Mutating a minibinder against a putative transcriptional regulator from Paenibacillaceae

Target sequence: MKVFGARLKNEREKKKSLDSKWTQGYVADLIGVARPTYTAYENGTKQPPMETVNKLADLFNVTTDYLHGKTTTTSPTDTPESPRSEFENLFFFELDKLSEEDKKKALEHVRYLRFLAEQQK

Starting binder: SRDERERRDFRLKRELVESLIGLVRELLKLIFFAIRRLIERAGGSEEAFRENERAKRRVDRERKLLEELIRRRLDRQERELEERIRRRRRQ

Folding the sequences together gives this model.
Amino acid sequence: MKVFGARLKNEREKKKSLDSKWTQGYVADLIGVARPTYTAYENGTKQPPMETVNKLADLFNVTTDYLHGKTTTTSPTDTPESPRSEFENLFFFELDKLSEEDKKKALEHVRYLRFLAEQQK
Amino acid sequence: SRDERERRDFRLKRELVESLIGLVRELLKLIFFAIRRLIERAGGSEEAFRENERAKRRVDRERKLLEELIRRRLDRQERELEERIRRRRRQ
Repeated sequence: MKVFGARLKNEREKKKSLDSKWTQGYVADLIGVARPTYTAYENGTKQPPMETVNKLADLFNVTTDYLHGKTTTTSPTDTPESPRSEFENLFFFELDKLSEEDKKKALEHVRYLRFLAEQQK
Repeated sequence: SRDERERRDFRLKRELVESLIGLVRELLKLIFFAIRRLIERAGGSEEAFRENERAKRRVDRERKLLEELIRRRLDRQERELEERIRRRRRQ
């Protein structure tokens, strides 16, 4: 419990040093818990259910074993373990096939579609 | 230069991804709005409206998690690009 909370806080603070939005409230919102509940996770006063541990591991790109103190290494070499990770890999695989010109054309179309969608308010 | 082309190409990739993220957000708003209208036309109960709102919040959370994964990968790729450029300039 103490190792879990400490590692959780350390990973969030690392992100916060690069982008100030990474508050306890921000993470709580992302994983679907109340802010005091997330604070309790970091302080080691409450243990999250496994579903929440999995979300936190994905969010911080670490393993559940690392969060629980079973290893000292943070992340394996990107082994896909979730539907989100598999989608990410496929998305970038296809995205990286596009030439610079194709990206420009796609960007123009996507921006136009966004404009149209916003007009439907 | 090669460095400028690679940076330009990466900037375009990030812009395209961010625009796609924005488009998905707008489409999801329209989808849940349409579902709400259908519930209204069916004479929907308060519970049906609350169920739609819970589903919307659940989809919103999953979308945000995916967006963070995608952006994290873009940030890593940008660092790797800048490191390659820095290494080339030392040679």

All structures and effects on binding described here are computed estimates, and none has been checked by experiment.

1. The first step makes L16->P, L65->S and R76->N in the starting binder, our initial reference, and is predicted to be very harmful. Binder L16, in helix 1, lies against target K103, A106 and L107; in helix 2, L65 touches target R84 and R76 has no regular partner. The variant cannot be placed reliably. Proline is the obvious suspect, since it interrupts a helix's backbone hydrogen bonding.

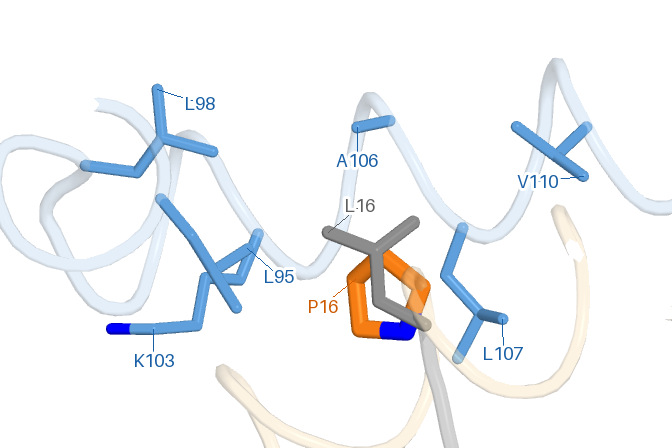
L16->P near target K103, A106 and L107, with the old side chain gray, the new one orange and target residues blue. Throughout, dashed lines are the polar contacts of just the one model drawn; the text goes by what most predictions agree on, which may be fewer bonds.

2. L16->F with R73->K gives a large predicted loss. Both keep their chemical class, yet no dependable complex emerges. Phenylalanine may be too bulky for the leucine's site. Binder R73 rests against target E88 and F92, forms a salt bridge with E88 and hydrogen-bonds to N89, a network that lysine's single amino group would struggle to reproduce.

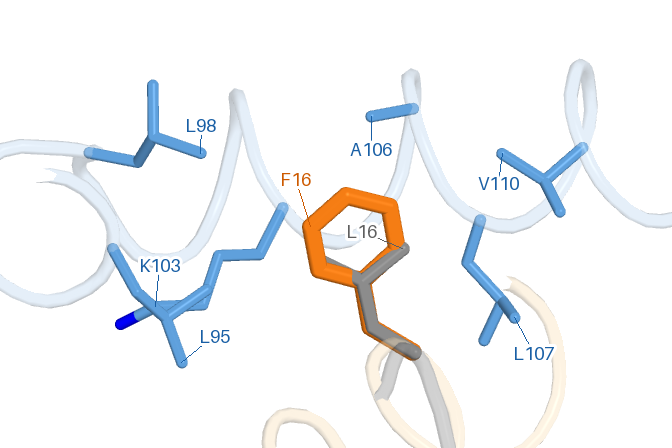
L16->F beside target K103, A106 and L107.

3. With E15->F and L74->N, the binder is predicted to bind far worse. The first mutation gives up a salt bridge to target R111, and the second puts a polar amide where leucine covers target F92. Either could matter, and the modeled pose is too uncertain to separate them.

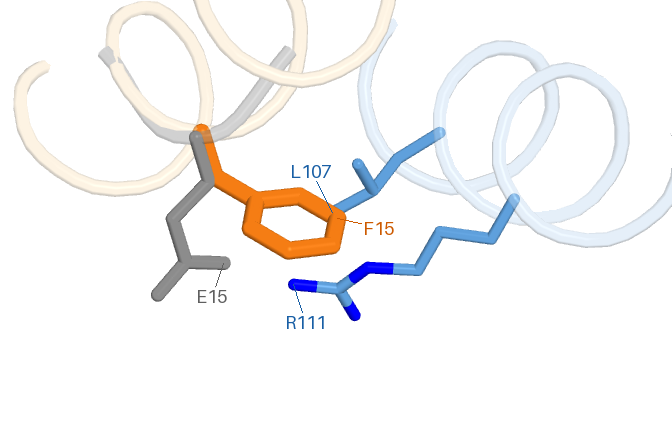
E15->F near target L107 and R111.

4. E15->W and E62->Q are predicted to destabilize the complex severely. Each helix loses an acid that pairs with a target arginine, E15 with R111 and E62 with R84. Glutamine keeps the shape but not the charge, while tryptophan adds considerable bulk. Again, the variant finds no convincing position.

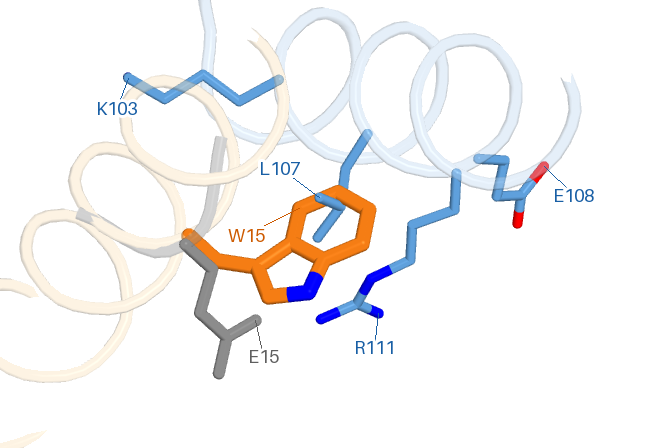
E15->W near target L107 and R111.

5. The combination L12->V, E15->M and L69->R is predicted to be harmless, though no improvement, so the reference stays. Binder V12 still touches target K103 and K104 but no longer reaches E100, and M15 trades the R111 salt bridge for contact with target L107. R69 keeps the contact with target R84, adds S85, and pairs with D58 and E88. Nearby, binder R8 and D9 lose their salt bridges. Gains and losses may cancel, and the E15 salt bridge appears dispensable, at least in this setting.

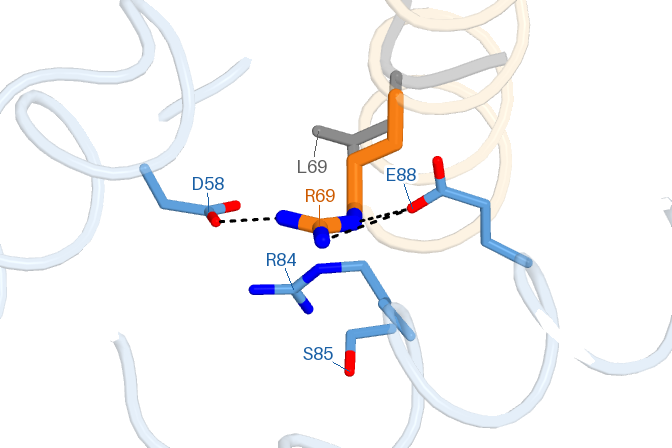
L69->R among target D58, R84, S85 and E88.

6. E26->D with L65->A is predicted to be helpful. Binder E26 sits against target E118, an awkward meeting of like charges. The shorter D26 remains near E118, but forms a salt bridge with target R114 and touches A117. A65 still contacts target R84, so leucine's bulk seems unnecessary there. The new charge pair is the likeliest explanation, though neither mutation is tried alone. This variant becomes the reference.

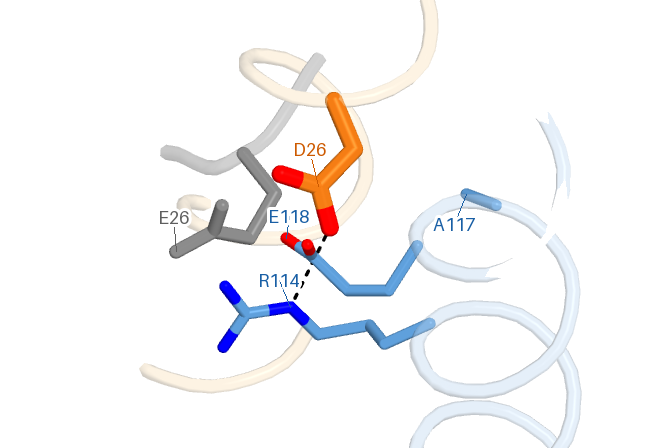
E26->D beside target R114, A117 and E118.

7. A binder carrying E62->R, R73->N and Q77->M is expected to be much weaker. Position 62 now offers a positive charge to target R84, its former salt-bridge partner. Asparagine at 73 is neutral and probably too short for arginine's network around target E88, and Q77's contact with target F92 is altered as well. No trustworthy pose remains to show which matters most.

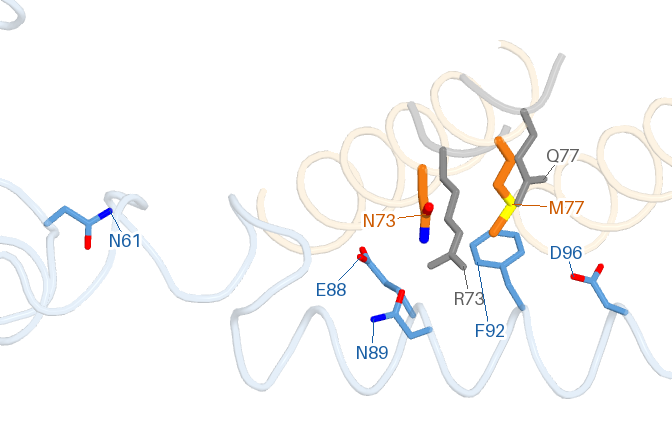
R73->N and Q77->M near target E88, N89 and F92.

8. D9->E and D26->G bring a predicted loss. The longer binder E9 gives up the salt bridge to target K103 and leans against the like-charged E100. Glycine at 26 has no side chain to reach target R114 or A117, and may also loosen the helix; binder L30 loses touch with target Q120. Both ends of helix 1's contact surface seem to suffer.

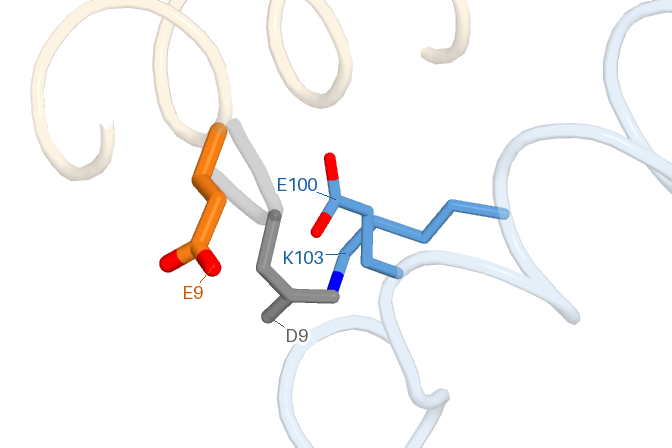
D9->E next to target E100 and K103.

9. Together, R8->Y, L12->D and G22->D are predicted to be very harmful. Binder R8 pairs with target E100, L12 nestles among the side chains of E100, K103 and K104, and G22 only grazes R114. The variant has no well-defined placement. Plausibly, losing the positive charge and swapping a greasy side chain for an acid leaves this end of the helix repelled by target E100.

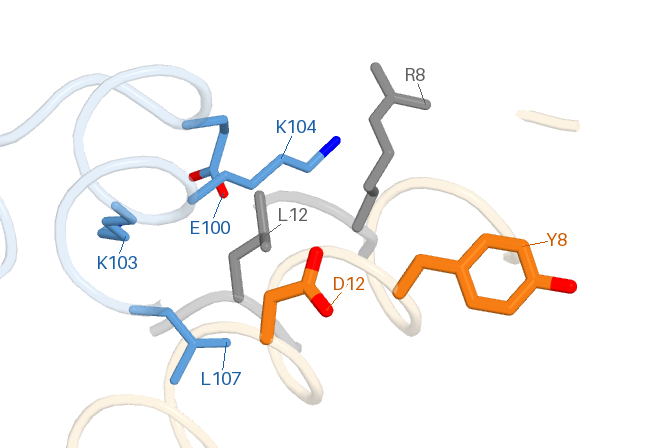
R8->Y and L12->D near target E100, K103 and K104.

10. For L16->G, S19->D and L20->F, the predicted loss is large. These mutations fall in the hydrophobic middle of helix 1, where binder S19 touches target V110 and L20 lies between target F91 and V110. I would expect a cavity at 16, a poorly solvated charge at 19 and crowding at 20, but no reliable complex is available to confirm that.

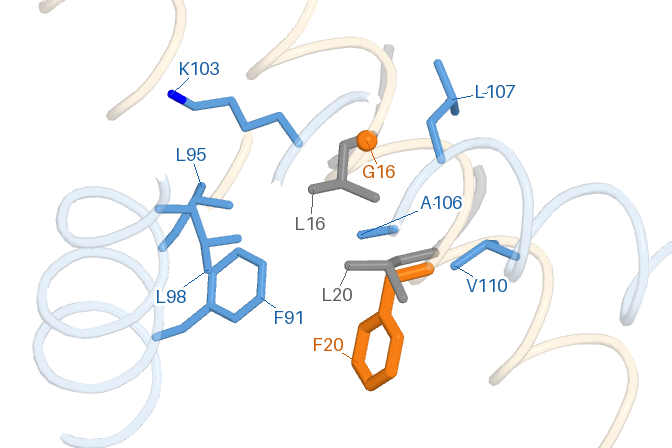
L16->G and L20->F facing target F91, A106, L107 and V110.

11. I21->F, K29->E and F33->L yield a binder predicted to bind better. None of the original residues holds a consistent target contact, nor do F21 and L33. Binder E29, however, now touches target K121, and D26 gains both contact and a salt bridge with that lysine. Reversing the charge at 29 probably makes this patch more welcoming to K121, although indirect effects of the other two mutations cannot be excluded. All three enter the reference.

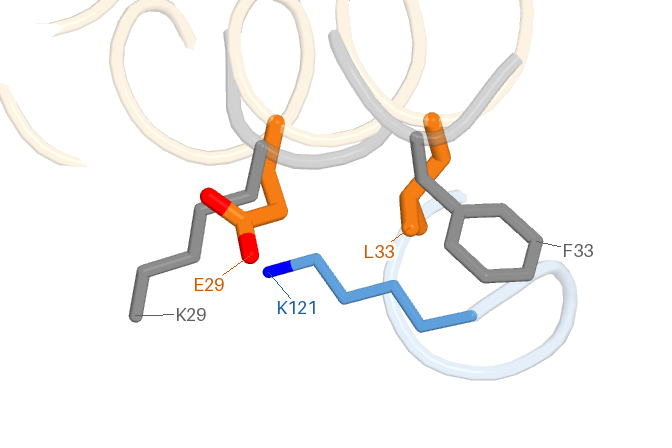
K29->E and F33->L with target K121.

12. R58->A and D60->N are predicted to be harmless, with no real gain. Neither helix 2 position engages the target regularly before or after, which fits the neutral result. The reference is unchanged.

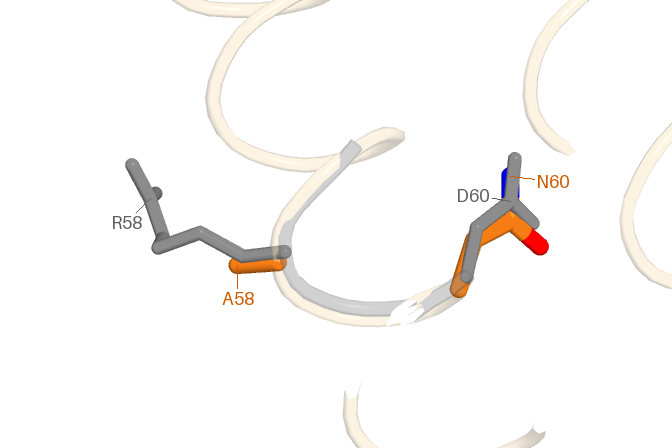
R58->A and D60->N, with no target residue close enough to be drawn.

13. The trio L23->F, L66->V and L74->F is predicted to destabilize the complex greatly. Binder L23 fits against target V110, L113 and R114, L66 against R84 and F87, and L74 against F92. All the replacements are hydrophobic, yet the model cannot settle on a binding mode. Shape is the likely issue, as the rings need more room, while valine is shorter and less comfortable in a helix.

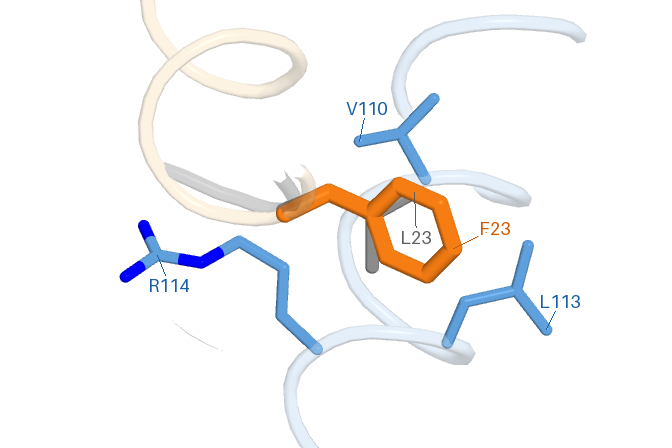
L23->F against target V110, L113 and R114.

14. With L16->I, D26->W and Q77->R, we get what is expected to be a far weaker binder, and its placement is unreliable. Tryptophan cannot keep D26's salt bridges to target R114 and K121, isoleucine branches closer to the backbone than leucine, and arginine brings a charge beside target F92. Every replacement of binder L16 so far accompanies a large predicted loss, but always alongside other mutations.

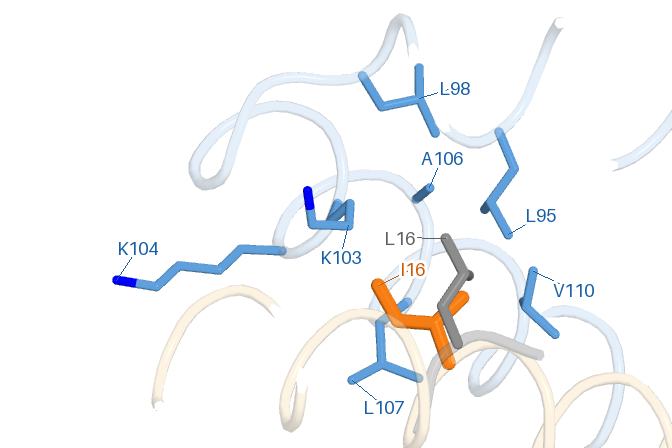
L16->I near target K103, A106 and L107.

15. K13->R with D26->S is predicted to bind much worse. Binder R13 keeps lysine's contacts with target L95 and K103 and its salt bridge to D96. S26 hydrogen-bonds to target E118 but gives up the salt bridges to R114 and K121, and binder R87 ends up near the like-charged target K70. The missing acid at 26 is the best suspect, though the contacts do not fully explain so large a drop.

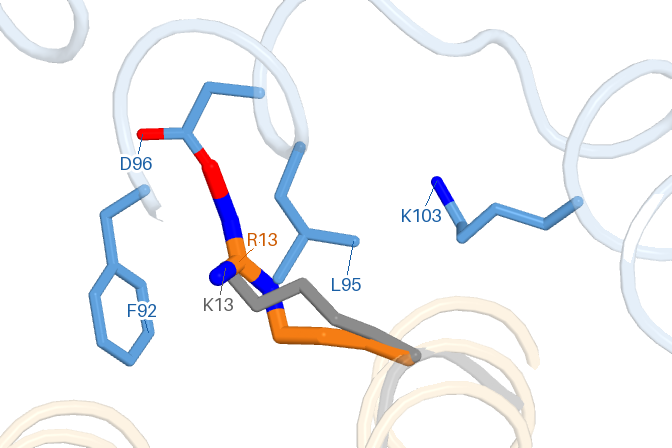
K13->R beside target L95, D96 and K103.

16. L30->E and L69->Q are predicted to be harmful. Binder L30 lies against target A117, Q120 and K121, whereas E30 only brushes A117 and K121, and binder D26 and E29 no longer rest against K121. Q69 keeps its contacts with target R84 and E88 and adds hydrogen bonds to S85 and E88. That points to the lost leucine at 30, which may hold the helix close to the target's C-terminal end.

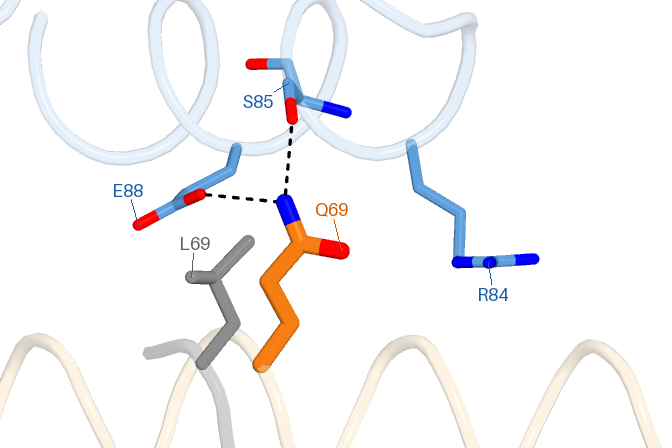
L69->Q among target R84, S85 and E88.

The best design is the reference from step 11, carrying I21->F, E26->D, K29->E, F33->L and L65->A. It is predicted to bind far better than the starting binder, with a confidently modeled interface.

Final binder: SRDERERRDFRLKRELVESLFGLVRDLLELIFLAIRRLIERAGGSEEAFRENERAKRRVDRERKALEELIRRRLDRQERELEERIRRRRRQ

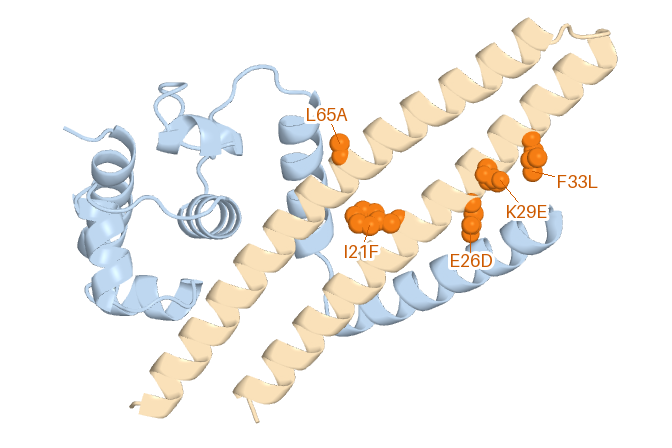
The final complex, with the target pale blue, the binder pale orange and side chains that differ from the start as orange spheres.

The predictions favor two binder helices with a close-fitting aliphatic center. In helix 1, L12, L16, V17, L20, L23 and L30 follow the target surface formed by F91, K103, A106, L107, V110, L113 and A117. In helix 2, L66, I70 and L74 cover target F87, F91 and F92. Variants that put rings, acids, glycine or proline in place of these leucines fare poorly, though never through an isolated mutation.

Around that center, the models favor complementary charges: binder D9 for target K103, K13 for D96, E62 for R84, and arginine at 73 for E88 and N89, with R76 also pairing with E88. The predicted gains both involve acids near the target's C-terminal end, a short one at binder 26 for R114 and K121 and another at 29 beside K121. Binder positions 58 and 60 look permissive, 65 can be small, and 69 appears to accept arginine. Avoid removing the acid at 26, reversing the charge at 62, or assuming that one hydrophobic side chain can stand in for another.